# Reading an antibody interface on a bacterial ferredoxin-type protein

The surface covered here is a patch of strands, loops and a short helical stretch, rich in acidic and basic side chains. It belongs to a bacterial 4Fe-4S ferredoxin-type domain-containing protein, and the binder is an antibody Fv. All structures are computed, and each outcome is judged from a modelled interface rather than measured.

Target: MEPSEKGKGTWEGVPREEIPWFPHILDDLCDGCEACVKFCSFGVYEYDERTNKVKVANPFNCVVRCSGCAAKCEPKAIVFPPLEILETFRKR

Starting binder: VH: EVKLLESGGGLVQPGGSQKLSCAASGFTEKKGVMSWVRQAPGKGLEWIGEISITQGKLNYTPSLKDKFIISRDNAKNTLYLQMSKVRSEDTALYYCARQHKPPNIYWGQGTTLTVSS VL: DIVMTQAAFSNPVTLGTSASISCRSSKSLVDSNGKTDLYWYLQKPGQSPQLLIYQLSNRKSGVPDRFSSSGSGTDFTLRISRVEAEDVGVYYCAQHLELPLTFGGGTKLEIK

Numbering runs sequentially along each chain, with no antibody scheme. Binder residues are marked heavy or light. Each variant is compared with the parent, the best design so far.

## 1. Light Leu29→Val

Light Leu29, in CDR-L1, has no steady target contact. What does shortening it to valine do to the interaction?

Prediction: Nothing notable; the modelled interaction holds. Valine makes no steady contact either. Light Asn33 loses its contacts with target Ile25 and Val54, apparently at little cost.

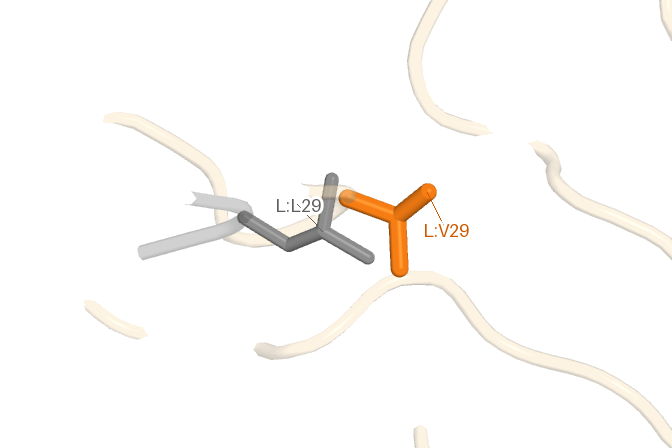
Light Leu29→Val, with no target residue near enough to draw; close-ups show old side chains gray, new ones orange and target residues blue. Each close-up shows one of several predicted models, with close polar atoms joined by dashes; some don't hold up in repeat predictions, and the text doesn't count them.

## 2. Light Asn33→Thr

Light Asn33, in CDR-L1, lies against target Ile25 and Asp27 and hydrogen-bonds to Asp27 and the Val54 backbone. Does the binder bind better with threonine?

Prediction: No, computed binding is about the same. Threonine keeps only the packing against Asp27. New heavy-chain bonds to target Glu34 and Glu49 may compensate.

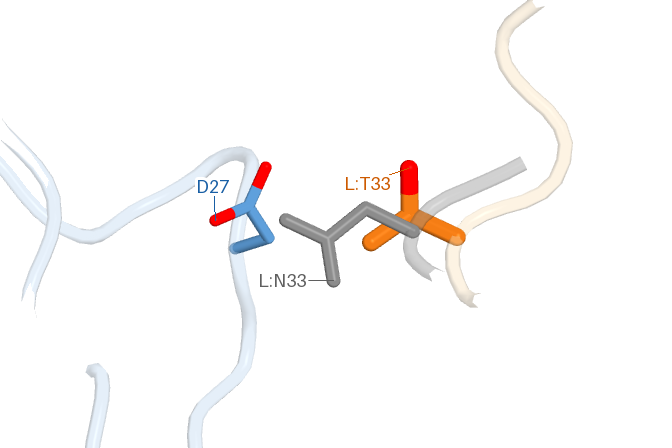
Light Asn33→Thr beside target Asp27, with the old binder overlaid on the new pose.

## 3. Heavy Ile53→Val

Heavy Ile53, in CDR-H2, just grazes target Glu49. Is valine likely to strengthen binding?

Prediction: No, it is probably neutral. Valine grazes Glu49 too, so the missing carbon seems to contribute little.

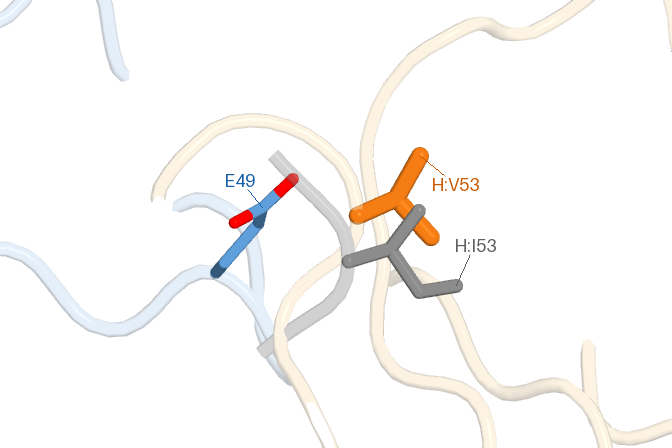
Heavy Ile53→Val near target Glu49.

## 4. Light Lys35→Thr

Light Lys35, in CDR-L1, rests on target Asp27 and forms a salt bridge with Asp28. Does threonine push affinity up or down?

Prediction: Neither direction, the model suggests. Threonine hydrogen-bonds to Asp27, which may offset the lost salt bridge.

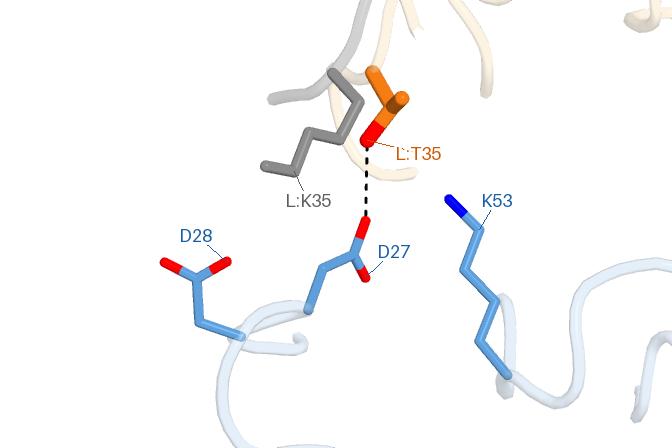
Light Lys35→Thr with target Asp27, Asp28 and Lys53.

## 5. Heavy Lys101→Phe

Heavy Lys101, in CDR-H3, shares a backbone-to-backbone hydrogen bond with target Arg50. Does phenylalanine favor or disfavor binding?

Prediction: It is expected to do neither. No reliable pose emerges, however, so contacts cannot explain the result.

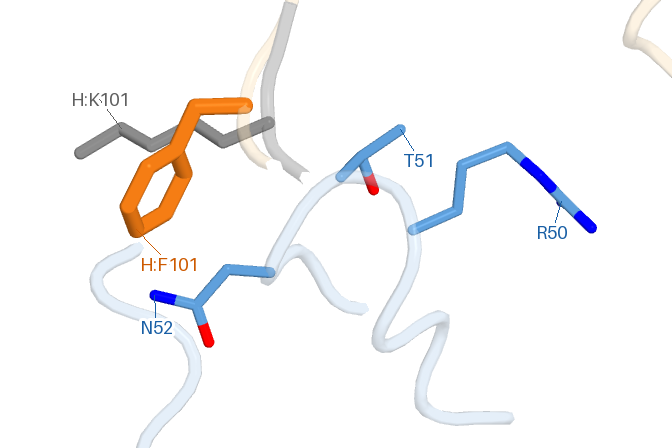
Heavy Lys101→Phe with target Arg50, Thr51 and Asn52.

## 6. Heavy Gly32→Ser and light Asn33→Gly

Heavy Gly32, in CDR-H1, hydrogen-bonds to target Glu49 through its backbone, while light Asn33 contacts target Ile25, Asp27 and Val54. What do these mutations together do to the interaction?

Prediction: They loosen the modelled interaction. The pose is uncertain, and neither mutation can be singled out. Glycine would remove Asn33's bonding side chain, while serine might crowd the heavy-chain loop.

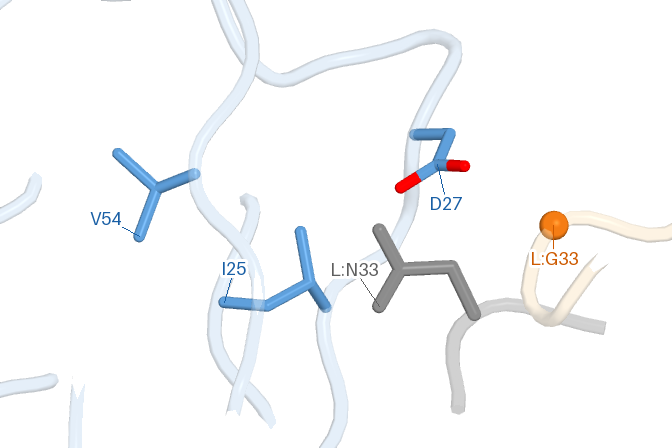
Light Asn33→Gly with target Ile25, Asp27 and Val54.

## 7. Light Ser32→Val

Light Ser32, in CDR-L1, brushes target Lys55 and Val56. Does the binder bind better with valine?

Prediction: No, predicted binding is about the same. Valine only skims Val56, and light Asn33 loses its bond to the target Val54 backbone. In this parent, the position seems too loosely engaged for a small hydrophobic group to matter.

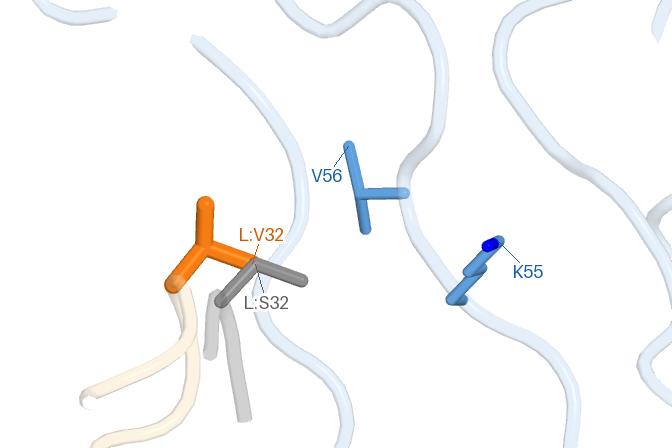
Light Ser32→Val near target Lys55 and Val56.

## 8. Heavy Gly56→Asn and heavy His100→Trp

Heavy Gly56, in CDR-H2, has no steady target contact. Heavy His100, in CDR-H3, hydrogen-bonds to the target Glu49 backbone and leans on Asn52. Is this pair likely to strengthen binding?

Prediction: Yes, stronger binding is expected, and this variant becomes the parent. Trp100 gives up the hydrogen bond but still rests on Asn52, now joined by heavy Lys101. Asn56 makes no steady contact. The broader aromatic ring may fit this surface better, but the gain belongs to the pair.

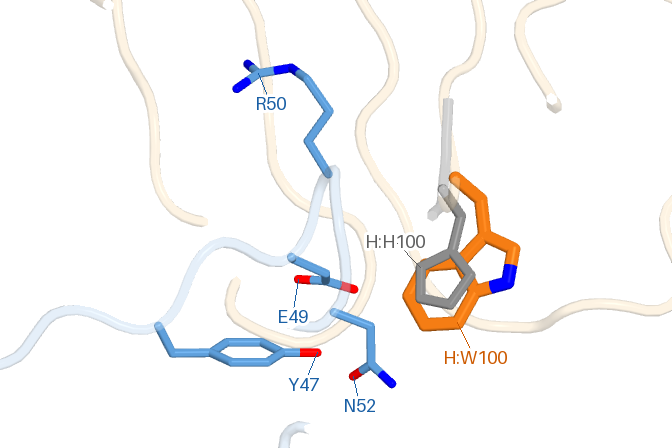
Heavy His100→Trp with target Tyr47, Glu49, Arg50 and Asn52.

## 9. Light Lys35→Asp

In this parent, light Lys35 lies against target Asp27. Does aspartate push affinity up or down?

Prediction: Down, according to the model. The new carboxylate sits close to that of Asp27. Since neutral threonine is tolerated here, repulsion is a likelier cause than loss of the lysine.

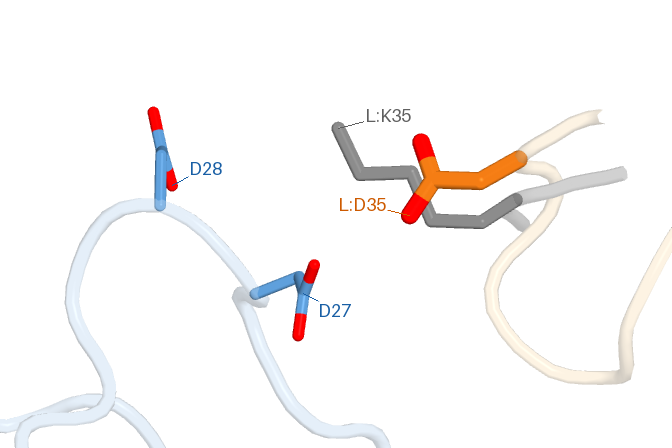
Light Lys35→Asp beside target Asp27 and Asp28.

## 10. Heavy Ile53→Arg and heavy Lys101→His

Heavy Ile53 grazes target Glu49. Heavy Lys101 bonds to the target Arg50 backbone and touches Asn52. Does this pair favor or disfavor binding?

Prediction: It disfavors computed binding. Arginine near a glutamate looks attractive on paper, but without a dependable pose the loss cannot be traced to either mutation.

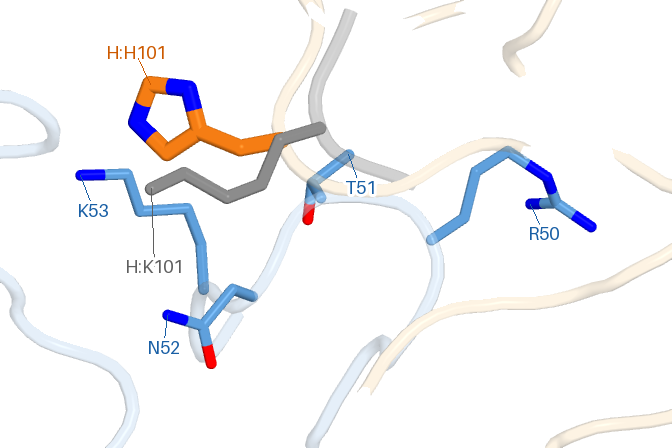
Heavy Lys101→His with target Arg50, Thr51, Asn52 and Lys53.

## 11. Heavy Pro103→Glu

Heavy Pro103, in CDR-H3, makes no steady target contact. What does glutamate do to the interaction?

Prediction: It tightens the modelled interaction greatly, and this variant becomes the parent. Glu103 has no steady contact itself. Instead, light Asp31 gains a salt bridge with target Lys55, while heavy Trp100 and Lys101 come away from target Asn52. The effect looks indirect: removing a rigid proline may let the loop, and with it the Fv, settle differently.

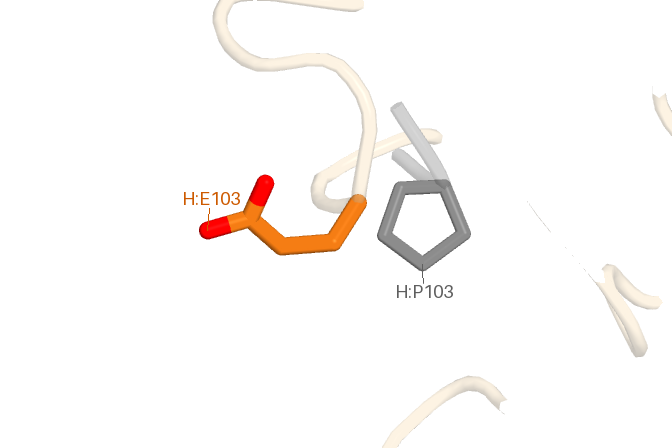
Heavy Pro103→Glu, with no target residue near enough to draw.

## 12. Heavy Gly32→Ser and heavy Thr54→Leu

Heavy Gly32 and Thr54 both hydrogen-bond to target Glu49 through their backbones. Thr54, in CDR-H2, adds a side-chain bond and packing. Does the binder bind better with this pair?

Prediction: No, predicted binding is worse. Ser32 only brushes Glu49, and Leu54 loses steady contact. Heavy Lys31 shifts from Glu49 to target Gly32, Glu34 and Tyr47, apparently without making up the loss. The hydrogen bonds around the Glu49 carboxylate probably matter, though the two mutations are not separated.

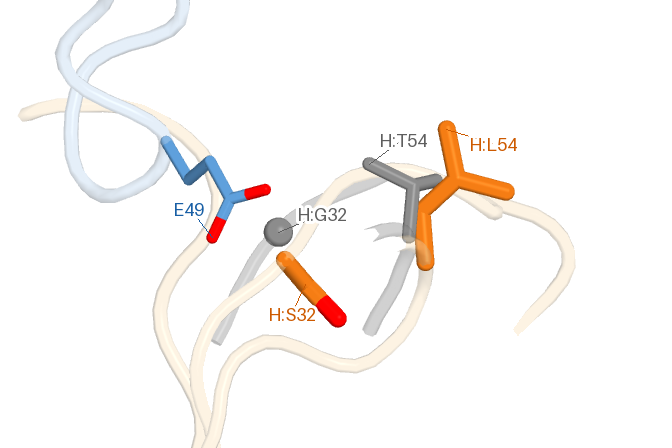
Heavy Thr54→Leu and Gly32→Ser around target Glu49.

## 13. Light Asp31→Glu and light Ser32→Asn

In CDR-L1, light Asp31 forms a salt bridge with target Lys55, and light Ser32 now hydrogen-bonds to the target Val56 backbone. Are these longer side chains likely to strengthen binding?

Prediction: No, they are expected to weaken it. Asn32 keeps the Val56 bond, but Glu31 loses the salt bridge, and light Asn33 lets go of target Ile25 and Val54. The charge is unchanged, so the pair probably upsets the loop's geometry.

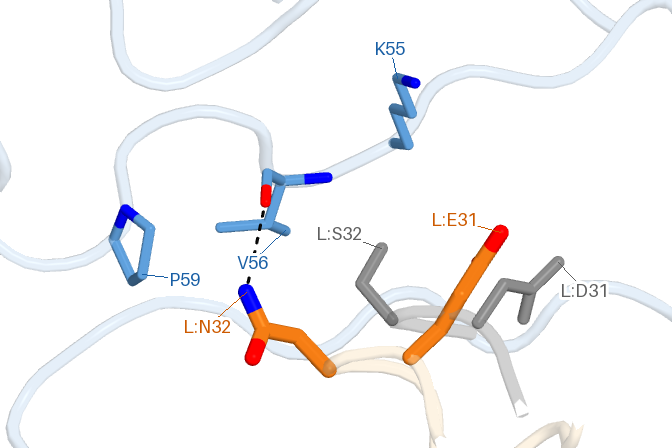
Light Ser32→Asn and Asp31→Glu with target Lys55, Val56 and Pro59.

## 14. Light Ser32→Lys

Light Ser32 hydrogen-bonds to the target Val56 backbone. Does lysine push affinity up or down?

Prediction: Sharply down, in the model. Lysine merely skims target Val56, Ala57 and Pro59. The hydrogen bond disappears, as does the salt bridge from light Asp31 to target Lys55. A long, positive side chain probably suits this spot beside Lys55 poorly.

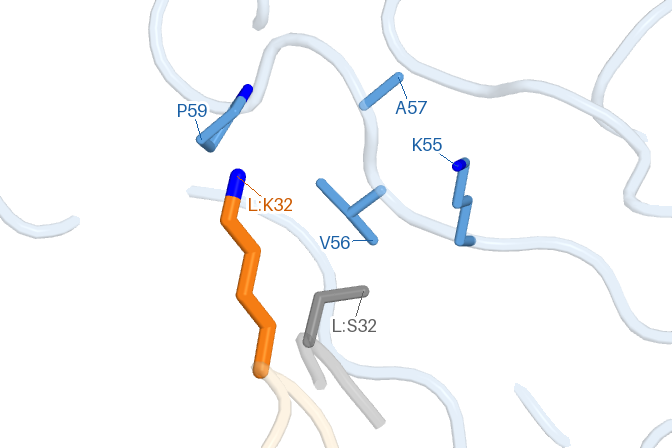
Light Ser32→Lys with target Lys55, Val56, Ala57 and Pro59.

## 15. Heavy Pro102→Ala

Heavy Pro102, in CDR-H3, sits against target Thr51. Does alanine favor or disfavor binding?

Prediction: It favors computed binding, and this variant becomes the parent. Alanine hardly reaches Thr51, and heavy Lys31 leaves target Glu49, but heavy Trp100 returns to target Asn52. A more flexible loop may seat the tryptophan better.

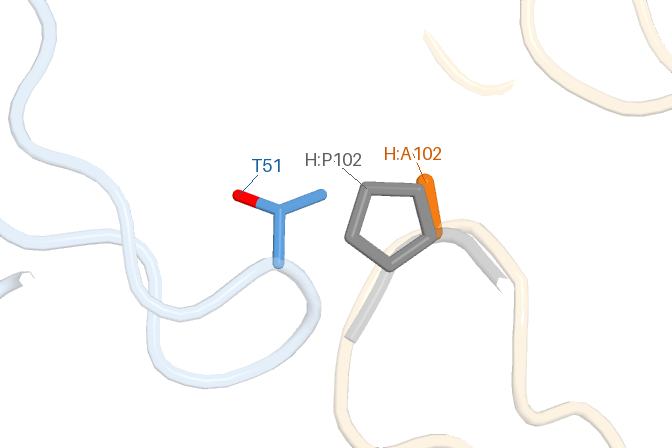
Heavy Pro102→Ala beside target Thr51.

## 16. Heavy Gly32→Ala and light Leu99→Gly

Heavy Gly32 bonds to target Glu49 through its backbone, and light Leu99, in CDR-L3, grazes target Arg50. What does this pair do to the interaction?

Prediction: Nothing notable; the predicted interaction holds. Ala32 keeps the backbone bond, and heavy Lys31, Val33 and Gln55 gain contacts with Glu49. Gly99 has no steady contact. Both changes may be harmless, or their effects may cancel.

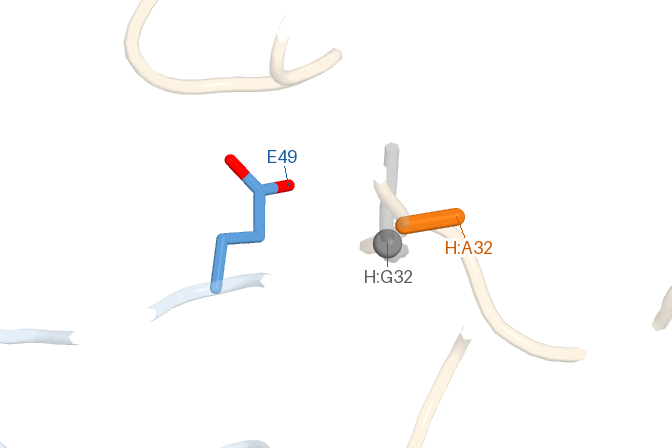
Heavy Gly32→Ala beside target Glu49.

## 17. Heavy Lys101→Ile and light Leu101→His

Heavy Lys101 bonds backbone to backbone with target Arg50, which light Leu101, in CDR-L3, just brushes. Does the binder bind better with this pair?

Prediction: No, computed binding is far worse. Ile101 keeps the backbone bond, His101 presses against Arg50, and light Asn33 loses its packing on target Lys55. Histidine might disturb the arginine's surroundings, but the contacts neither explain so large a drop nor identify the mutation responsible.

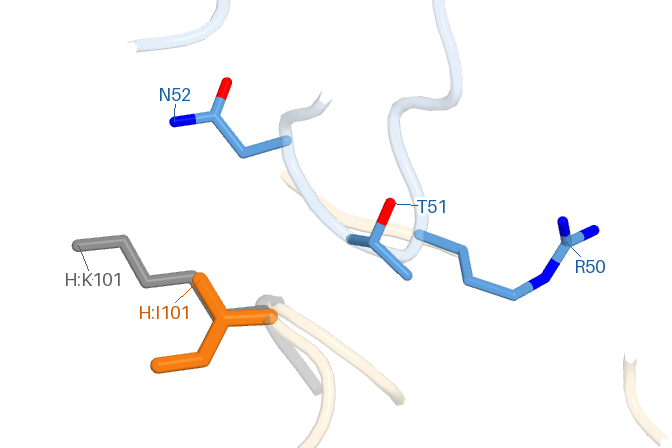
Heavy Lys101→Ile with target Arg50, Thr51 and Asn52.

## What this target wants from a binder

The best design is variant 15, which carries heavy Gly56→Asn, His100→Trp, Pro102→Ala and Pro103→Glu. It is predicted to bind far better than the starting binder, with moderate confidence in its interface.

Best design: VH: EVKLLESGGGLVQPGGSQKLSCAASGFTEKKGVMSWVRQAPGKGLEWIGEISITQNKLNYTPSLKDKFIISRDNAKNTLYLQMSKVRSEDTALYYCARQWKAENIYWGQGTTLTVSS VL: DIVMTQAAFSNPVTLGTSASISCRSSKSLVDSNGKTDLYWYLQKPGQSPQLLIYQLSNRKSGVPDRFSSSGSGTDFTLRISRVEAEDVGVYYCAQHLELPLTFGGGTKLEIK

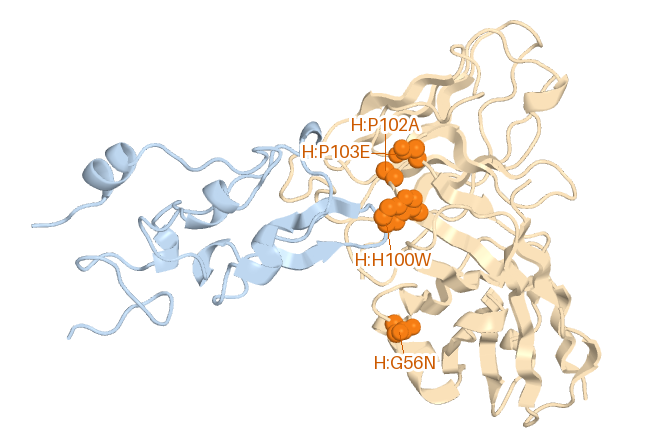
The whole final complex, with the target pale blue, the binder pale orange and side chains that differ from the start as orange spheres.

On the heavy chain, the predictions favor hydrogen-bond donors around target Glu49: the backbone of a small residue at 32, and threonine at 54. Target Arg50 is held by acidic heavy Glu50, packing from Val33 and Gln99, and the backbone of Lys101. The rest of CDR-H3 fares best with Trp100, introduced alongside Asn56, against target Asn52, and with alanine and glutamate replacing the prolines at 102 and 103.

On the light chain, the predictions favor a short acid at 31 for target Lys55, a small hydrogen-bonding side chain at 32 for the Val56 backbone, and a polar residue at 33 near Asp27. Light position 35, facing target Asp27 and Asp28, accepts lysine or neutral threonine.

They argue against an acid at light 35 and lysine at light 32. More tentatively, since these changes appear only in pairs, they disfavor serine at heavy 32, leucine at heavy 54, lengthening light 31 and 32 together, and combining heavy Ile101 with light His101.